# Shaping a nanobody against 4a-hydroxytetrahydrobiopterin dehydratase

A tryptophan on a helix is the landmark of this site on the target, 4a-hydroxytetrahydrobiopterin dehydratase. A short loop links that helix to a strand whose backbone can pair with a binder. All structures and outcomes here come from a predictive model rather than from measurement, so real binding may differ.

Target sequence: MGFETLLGKTPATLEEIRIRVGHALQRHPLCRNVRFDIVSVPRTARGGNWTISLHAVEPTALWEASDIVADIQAAYDLQAARA

Starting nanobody: DVQLVESGGGLVQAGGSLGLSCAASGTISESDIQGWYRQAPGKQREMVATSSKGGVANYADSAKGRFTISRDNAKNTVYLQMNSLKPEDTAVYYCNYFIRDNHRSFEQYWGQGTQVTVSS

Here is the predicted structure of the unmutated complex.
Amino acid sequence: MGFETLLGKTPATLEEIRIRVGHALQRHPLCRNVRFDIVSVPRTARGGNWTISLHAVEPTALWEASDIVADIQAAYDLQAARA
Amino acid sequence: DVQLVESGGGLVQAGGSLGLSCAASGTISESDIQGWYRQAPGKQREMVATSSKGGVANYADSAKGRFTISRDNAKNTVYLQMNSLKPEDTAVYYCNYFIRDNHRSFEQYWGQGTQVTVSS
């Protein structure tokens, strides 16, 4: 992680974000088998428009997954699919 | 010292909806994980939904799709919107704040619980 978030975010499709999140979670021992969904959310003052929803994880896994996802949220916006 | 106060419990018909809230009182800087657990008579307490301070939500399979957790970090308040309620959701619902200390361990704070009863 660095300071690239001071610039704009890279637009990405839902599939691109899902793949990046999946790879990042897979590398962490506590998160390797975590099931997740990408969820669109209203844009906040901090600029994010998506997050993840997890399936029945322990607090330490939730904690680590949240930290991992934050880096990806800082780099990518969820764009609508183009017609 | 932190005390958690739940509100919003009550009696509701099956298929109905109910919103719970839980506010912290006392001194707390920021919780890492806030959430809801429930305990039915004769059963063990189980996780229903939890949320990180960054807004990542986590749901038990029984809650996914029907319940929505949210939090207001400025108010140190966590909410649970429960829709499509079923009699098996009948339980005492407990608010839980899960706070990381500086040594990779956790402190937990629990509310006194609020009864949710879903009639058929």

Residues are numbered sequentially along each chain, not by an antibody scheme. At the start, the binder's CDR2 runs along the target strand around Leu54, while CDR1 and CDR3 gather near target Pro59 and the tryptophan, Trp63. Each candidate is made from the best design so far and compared with it.

## The loop before the helix

Binder Asn58 rests against target Leu54, Ala56, Val57 and Leu62, and hydrogen bonds to the backbone of Ala56 and Val57. What does N58E do?

Prediction: The mutation is expected to destabilize the complex greatly, and it is dropped. No reliable pose emerges, so the contacts of Glu58 are unknown. Glutamate probably fails to replace the amide as a hydrogen bond donor, while bringing extra length and charge into a snug space.

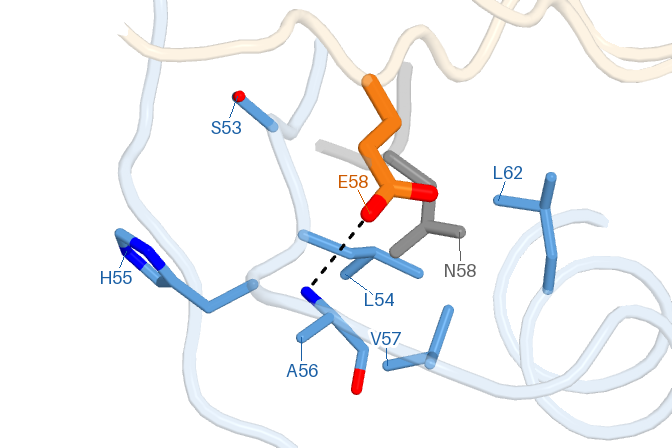
N58E, with the old side chain in gray, the new one in orange, and target residues including Leu54, Ala56, Val57 and Leu62 in blue. Throughout, dashed lines are the polar contacts of just the one model drawn; the description keeps to bonds found in a majority of the models.

## The helix face

In CDR3, binder Arg100 lies against target Trp63. How does R100S fare?

Prediction: A large destabilization is predicted, and Arg100 stays. This candidate cannot be placed on the target with confidence. A likely reason is that serine is too short to cover the indole ring as arginine does.

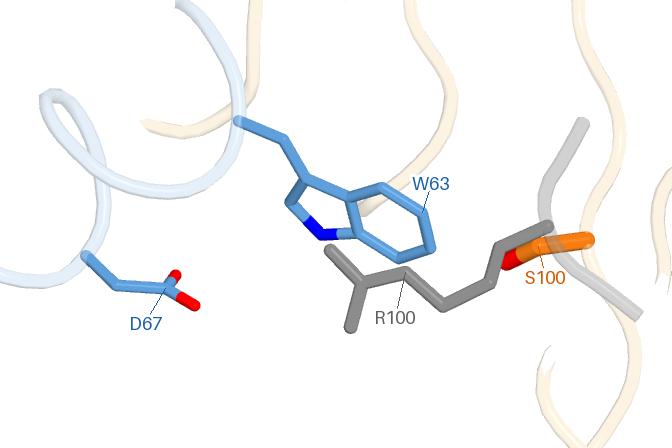
R100S, laid onto the earlier design's pose, with target Trp63 and Asp67.

Binder Phe106 also touches target Trp63. What follows from enlarging its ring with F106W?

Prediction: This candidate is predicted to stabilize the complex and becomes the best design so far. Trp106 contacts both Trp63 and Thr60 of the target, although binder Ile33 loses touch with target Pro59. In this background, the wider reach of the ring may explain the gain.

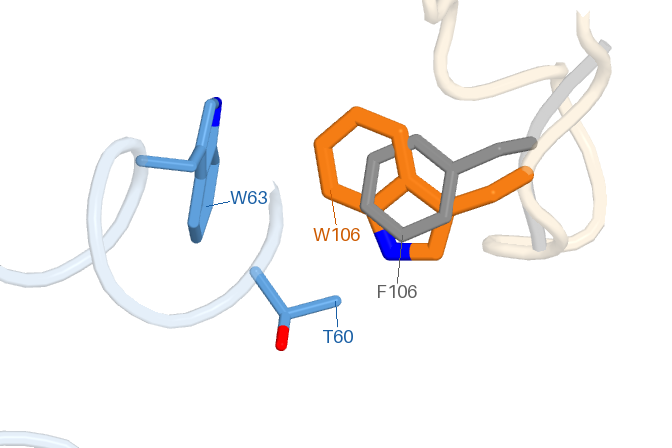
F106W beside target Thr60 and Trp63.

Binder Thr50, in CDR2, only grazes target Leu62. What happens when T50V exchanges its hydroxyl for a methyl group?

Prediction: The exchange is predicted to destabilize the complex severely, so Thr50 remains. Val50 also just brushes Leu62, and binder Ile33 regains target Pro59. These contacts do not explain the loss; the hydroxyl may matter within the nanobody itself.

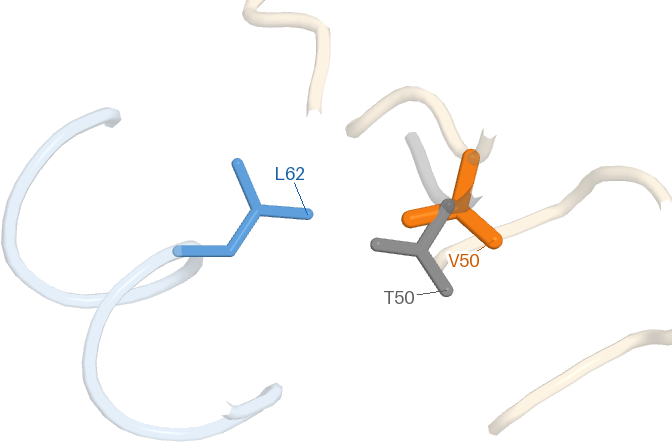
T50V near target Leu62.

Binder Ser52 contacts target Leu62 and hydrogen bonds to target Ser66. What is the effect of S52I?

Prediction: The model predicts a more stable complex, and the mutation is carried forward. Binder Ile52 gives up the hydrogen bond but fits against target Leu62, Trp63 and Ser66. Elsewhere, binder Ile33 recovers target Pro59, the backbone of binder Gly54 bonds to target Thr51 and Gln73, and binder Val56 loses Leu62. Fuller coverage of this largely nonpolar patch seems to outweigh the lost bond.

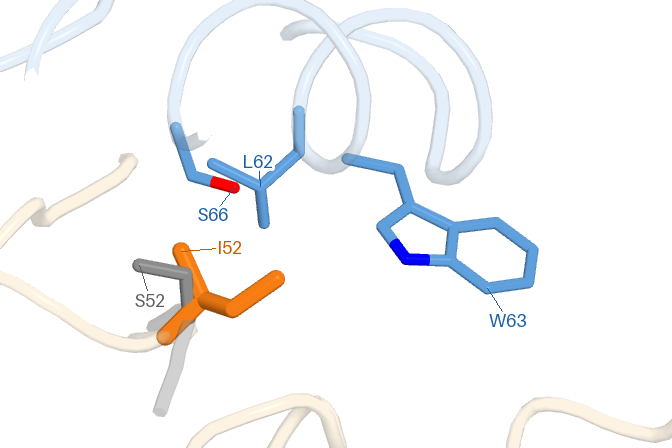
S52I with target Leu62, Trp63 and Ser66.

Binder Lys53 leans on target Ser66 and forms a salt bridge with target Asp67. How does K53R compare?

Prediction: Computed stability is about the same, and Lys53 is retained. Arginine keeps the salt bridge, hydrogen bonds to Ser66 and reaches target Trp63. Either long, positive side chain appears to suit the nearby carboxylate.

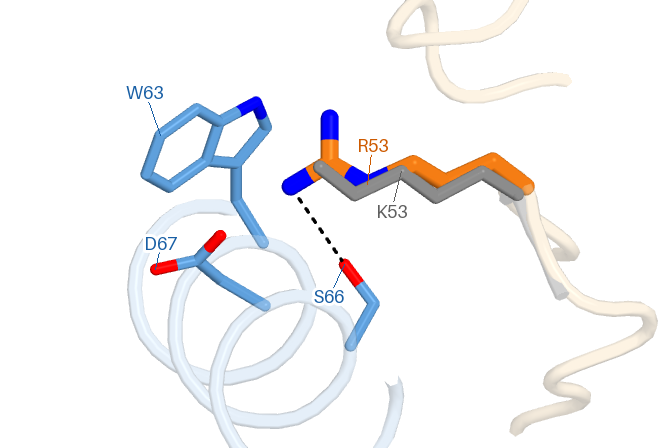
K53R with target Trp63, Ser66 and Asp67.

## The strand edge

Binder Tyr59 makes backbone-to-backbone hydrogen bonds with target Leu54 and Ala56. What comes of removing its hydroxyl with Y59F?

Prediction: No appreciable change is expected, so Tyr59 stays. Phe59 makes the same bonds, which suggests that the main chain does the work here and the hydroxyl adds little.

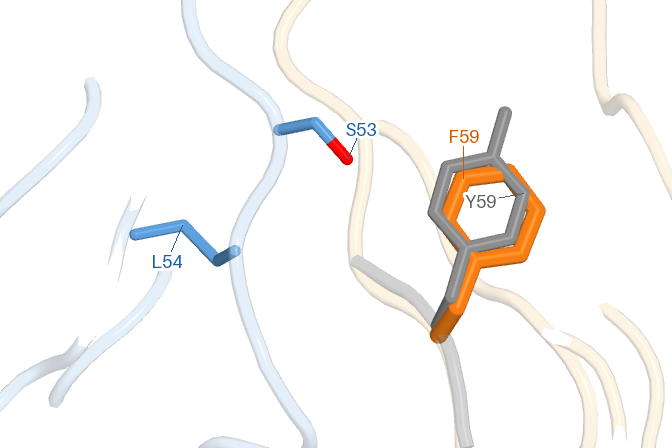
Y59F beside target Ser53 and Leu54.

Binder Ala57 pairs its backbone with that of target Ile52 and Leu54. What does A57T do?

Prediction: A57T is predicted to stabilize the complex and joins the best design so far. Thr57 preserves the pairing and adds a hydrogen bond to target Ser53, while binder Val56 loses contact with Leu54. The new bond may be responsible, perhaps helped by the preference of beta-branched residues for an extended backbone.

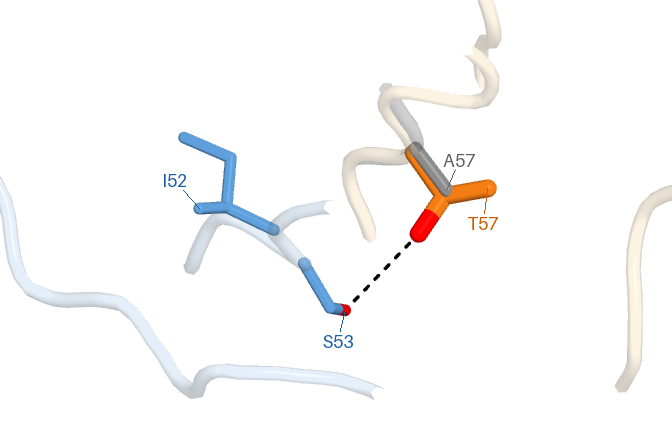
A57T beside target Ile52 and Ser53.

## Across the loop and helix

Binder Trp106 now rests on target Trp63 alone. What happens with the much smaller side chain of W106V?

Prediction: The complex is modelled as about equally stable, and Trp106 is kept. Val106 makes only glancing contact with Trp63, so close packing from this position seems dispensable in the present design.

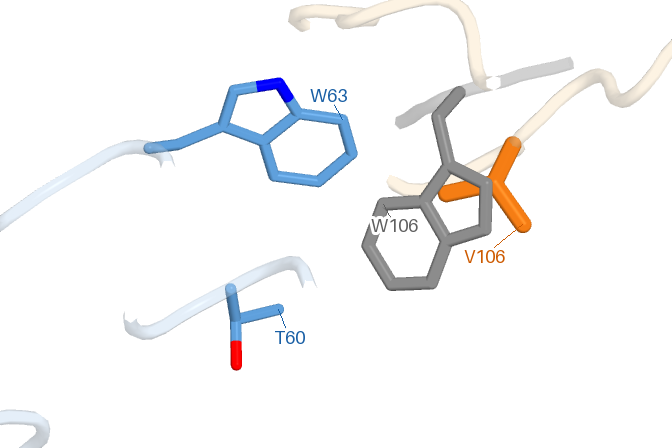
W106V with target Thr60 and Trp63.

Binder Phe98 sits against target Pro59 and Trp63. How does the complex respond when F98A removes the ring?

Prediction: Its expected stability hardly moves, and Phe98 stays. Ala98 still touches Trp63 but not Pro59, which binder Trp106 now reaches. That neighbor may compensate for the missing ring.

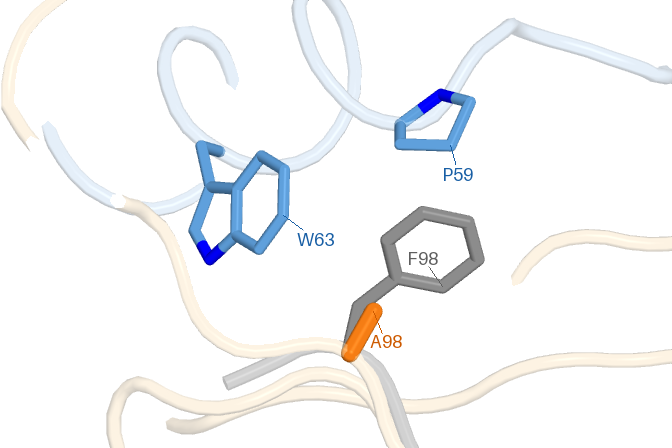
F98A with target Pro59 and Trp63.

Binder Asn58 still contacts target Leu54, Ala56, Val57 and Leu62, with hydrogen bonds to the loop backbone. What does the shorter side chain of N58S bring?

Prediction: This mutation is predicted to destabilize the complex and is not adopted. Ser58 bonds to the backbone of Leu54, Ala56 and Val57, but packs against Leu54 only. Binder Ser31, Ile33 and Phe98 also lose their contacts with target Trp63. Taken with N58E, this suggests that the position needs asparagine's fit as well as its hydrogen bonding.

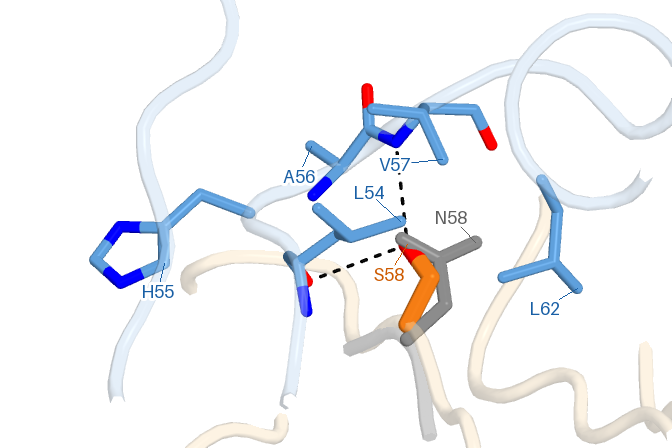
N58S among target Leu54, His55, Ala56, Val57 and Leu62.

Binder Trp106 meets target Trp63 with an aromatic ring. What if W106I makes it aliphatic?

Prediction: The computed effect is neutral, leaving Trp106 in place. Ile106 also lies against Trp63, so this contact apparently does not require a ring.

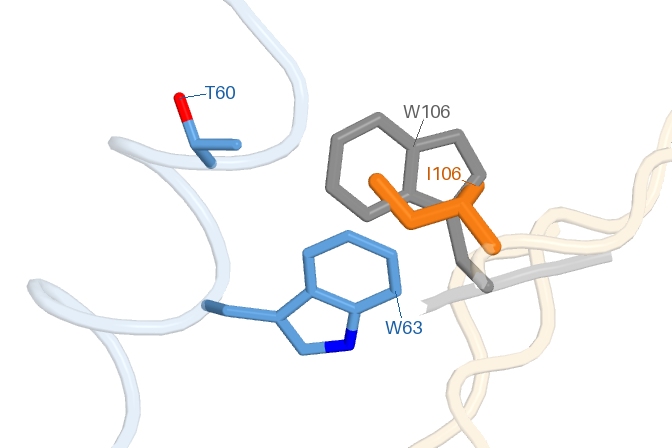
W106I with target Thr60 and Trp63.

Binder Lys53 lies along target Ser66 and Asp67 and pairs with the latter's charge. What is the result of K53P?

Prediction: Proline is predicted to destabilize the complex sharply, and the candidate is discarded. Pro53 scarcely reaches Ser66 and makes no salt bridge. Binder Gly54 loses its backbone bond to target Thr51, though binder Val56 regains target Leu54. Since arginine is tolerated, the lost charge is a plausible cause, but proline may also distort the CDR2 turn.

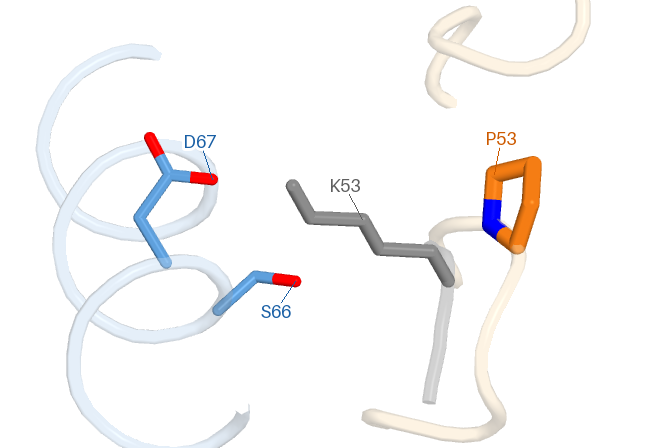
K53P near target Ser66 and Asp67.

Binder Phe98 offers a nonpolar surface to target Pro59 and Trp63. How does the polar replacement F98Q fare?

Prediction: Stability is expected to hold roughly level, and the mutation is not carried forward. Gln98 touches both target residues, suggesting that glutamine can supply enough surface here.

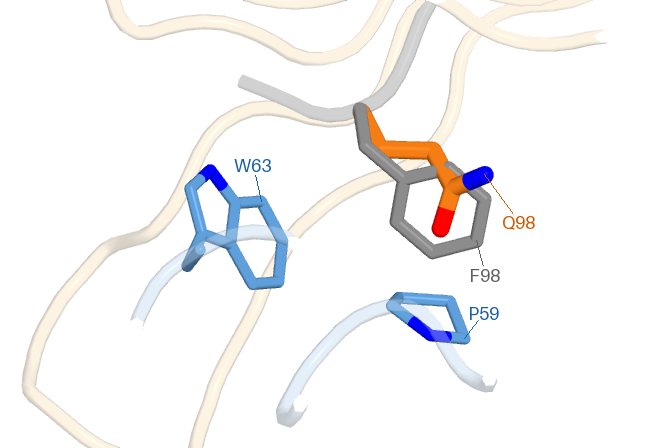
F98Q with target Pro59 and Trp63.

What if binder Phe98, against target Pro59 and Trp63, instead gains a hydroxyl through F98Y?

Prediction: The model finds little difference, so Phe98 remains. Tyr98 keeps Pro59 but loses Trp63. Alongside the alanine result, this implies that neither contact has to come from this position.

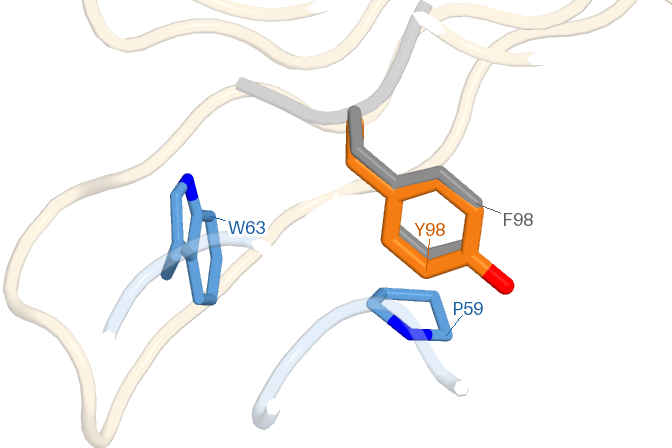
F98Y with target Pro59 and Trp63.

W106F returns binder Trp106, still against target Trp63, to its starting identity. What does the reversal do?

Prediction: It is predicted neither to stabilize nor to destabilize the complex appreciably, and Trp106 stays. Phe106 maintains the Trp63 contact. Tryptophan's earlier advantage may have depended on touching target Thr60, which it no longer does in the best design so far.

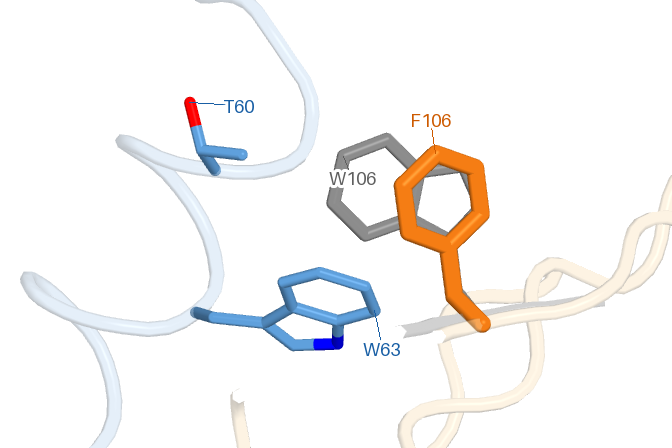
W106F with target Thr60 and Trp63.

## The whole interface

The best design overall carries S52I, A57T and F106W. It is predicted to form a far more stable complex than the starting nanobody, and its interface is modelled with confidence.

Final nanobody: DVQLVESGGGLVQAGGSLGLSCAASGTISESDIQGWYRQAPGKQREMVATSIKGGVTNYADSAKGRFTISRDNAKNTVYLQMNSLKPEDTAVYYCNYFIRDNHRSWEQYWGQGTQVTVSS

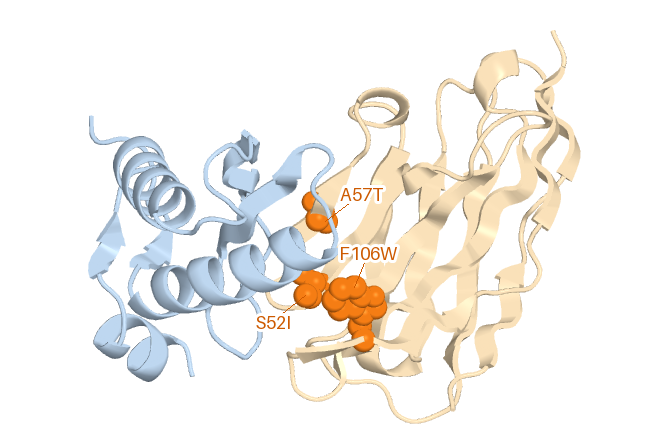
The final complex, with the target in pale blue, the binder in pale orange and the side chains that differ from the start as orange spheres.

Along the target's strand and loop, the predictions favor backbone pairing through binder positions 57 and 59. They prefer threonine to alanine at 57, within reach of target Ser53, and asparagine at 58 to fit the loop. Binder Asp61 and Lys64 form salt bridges with target Arg35 and Asp37, respectively, though no candidate tests them.

On the helix, the predictions favor a branched hydrophobic residue at binder position 52 against target Leu62 and Trp63, a long positive one at 53 for target Asp67, and arginine at 100 beside Trp63 and Asp67. Binder positions 98 and 106 accept varied side chains once the rest is in place. The changes to avoid in the binder are glutamate or serine at 58, serine at 100, proline at 53 and valine at 50, where even a residue with almost no target contact matters to predicted stability.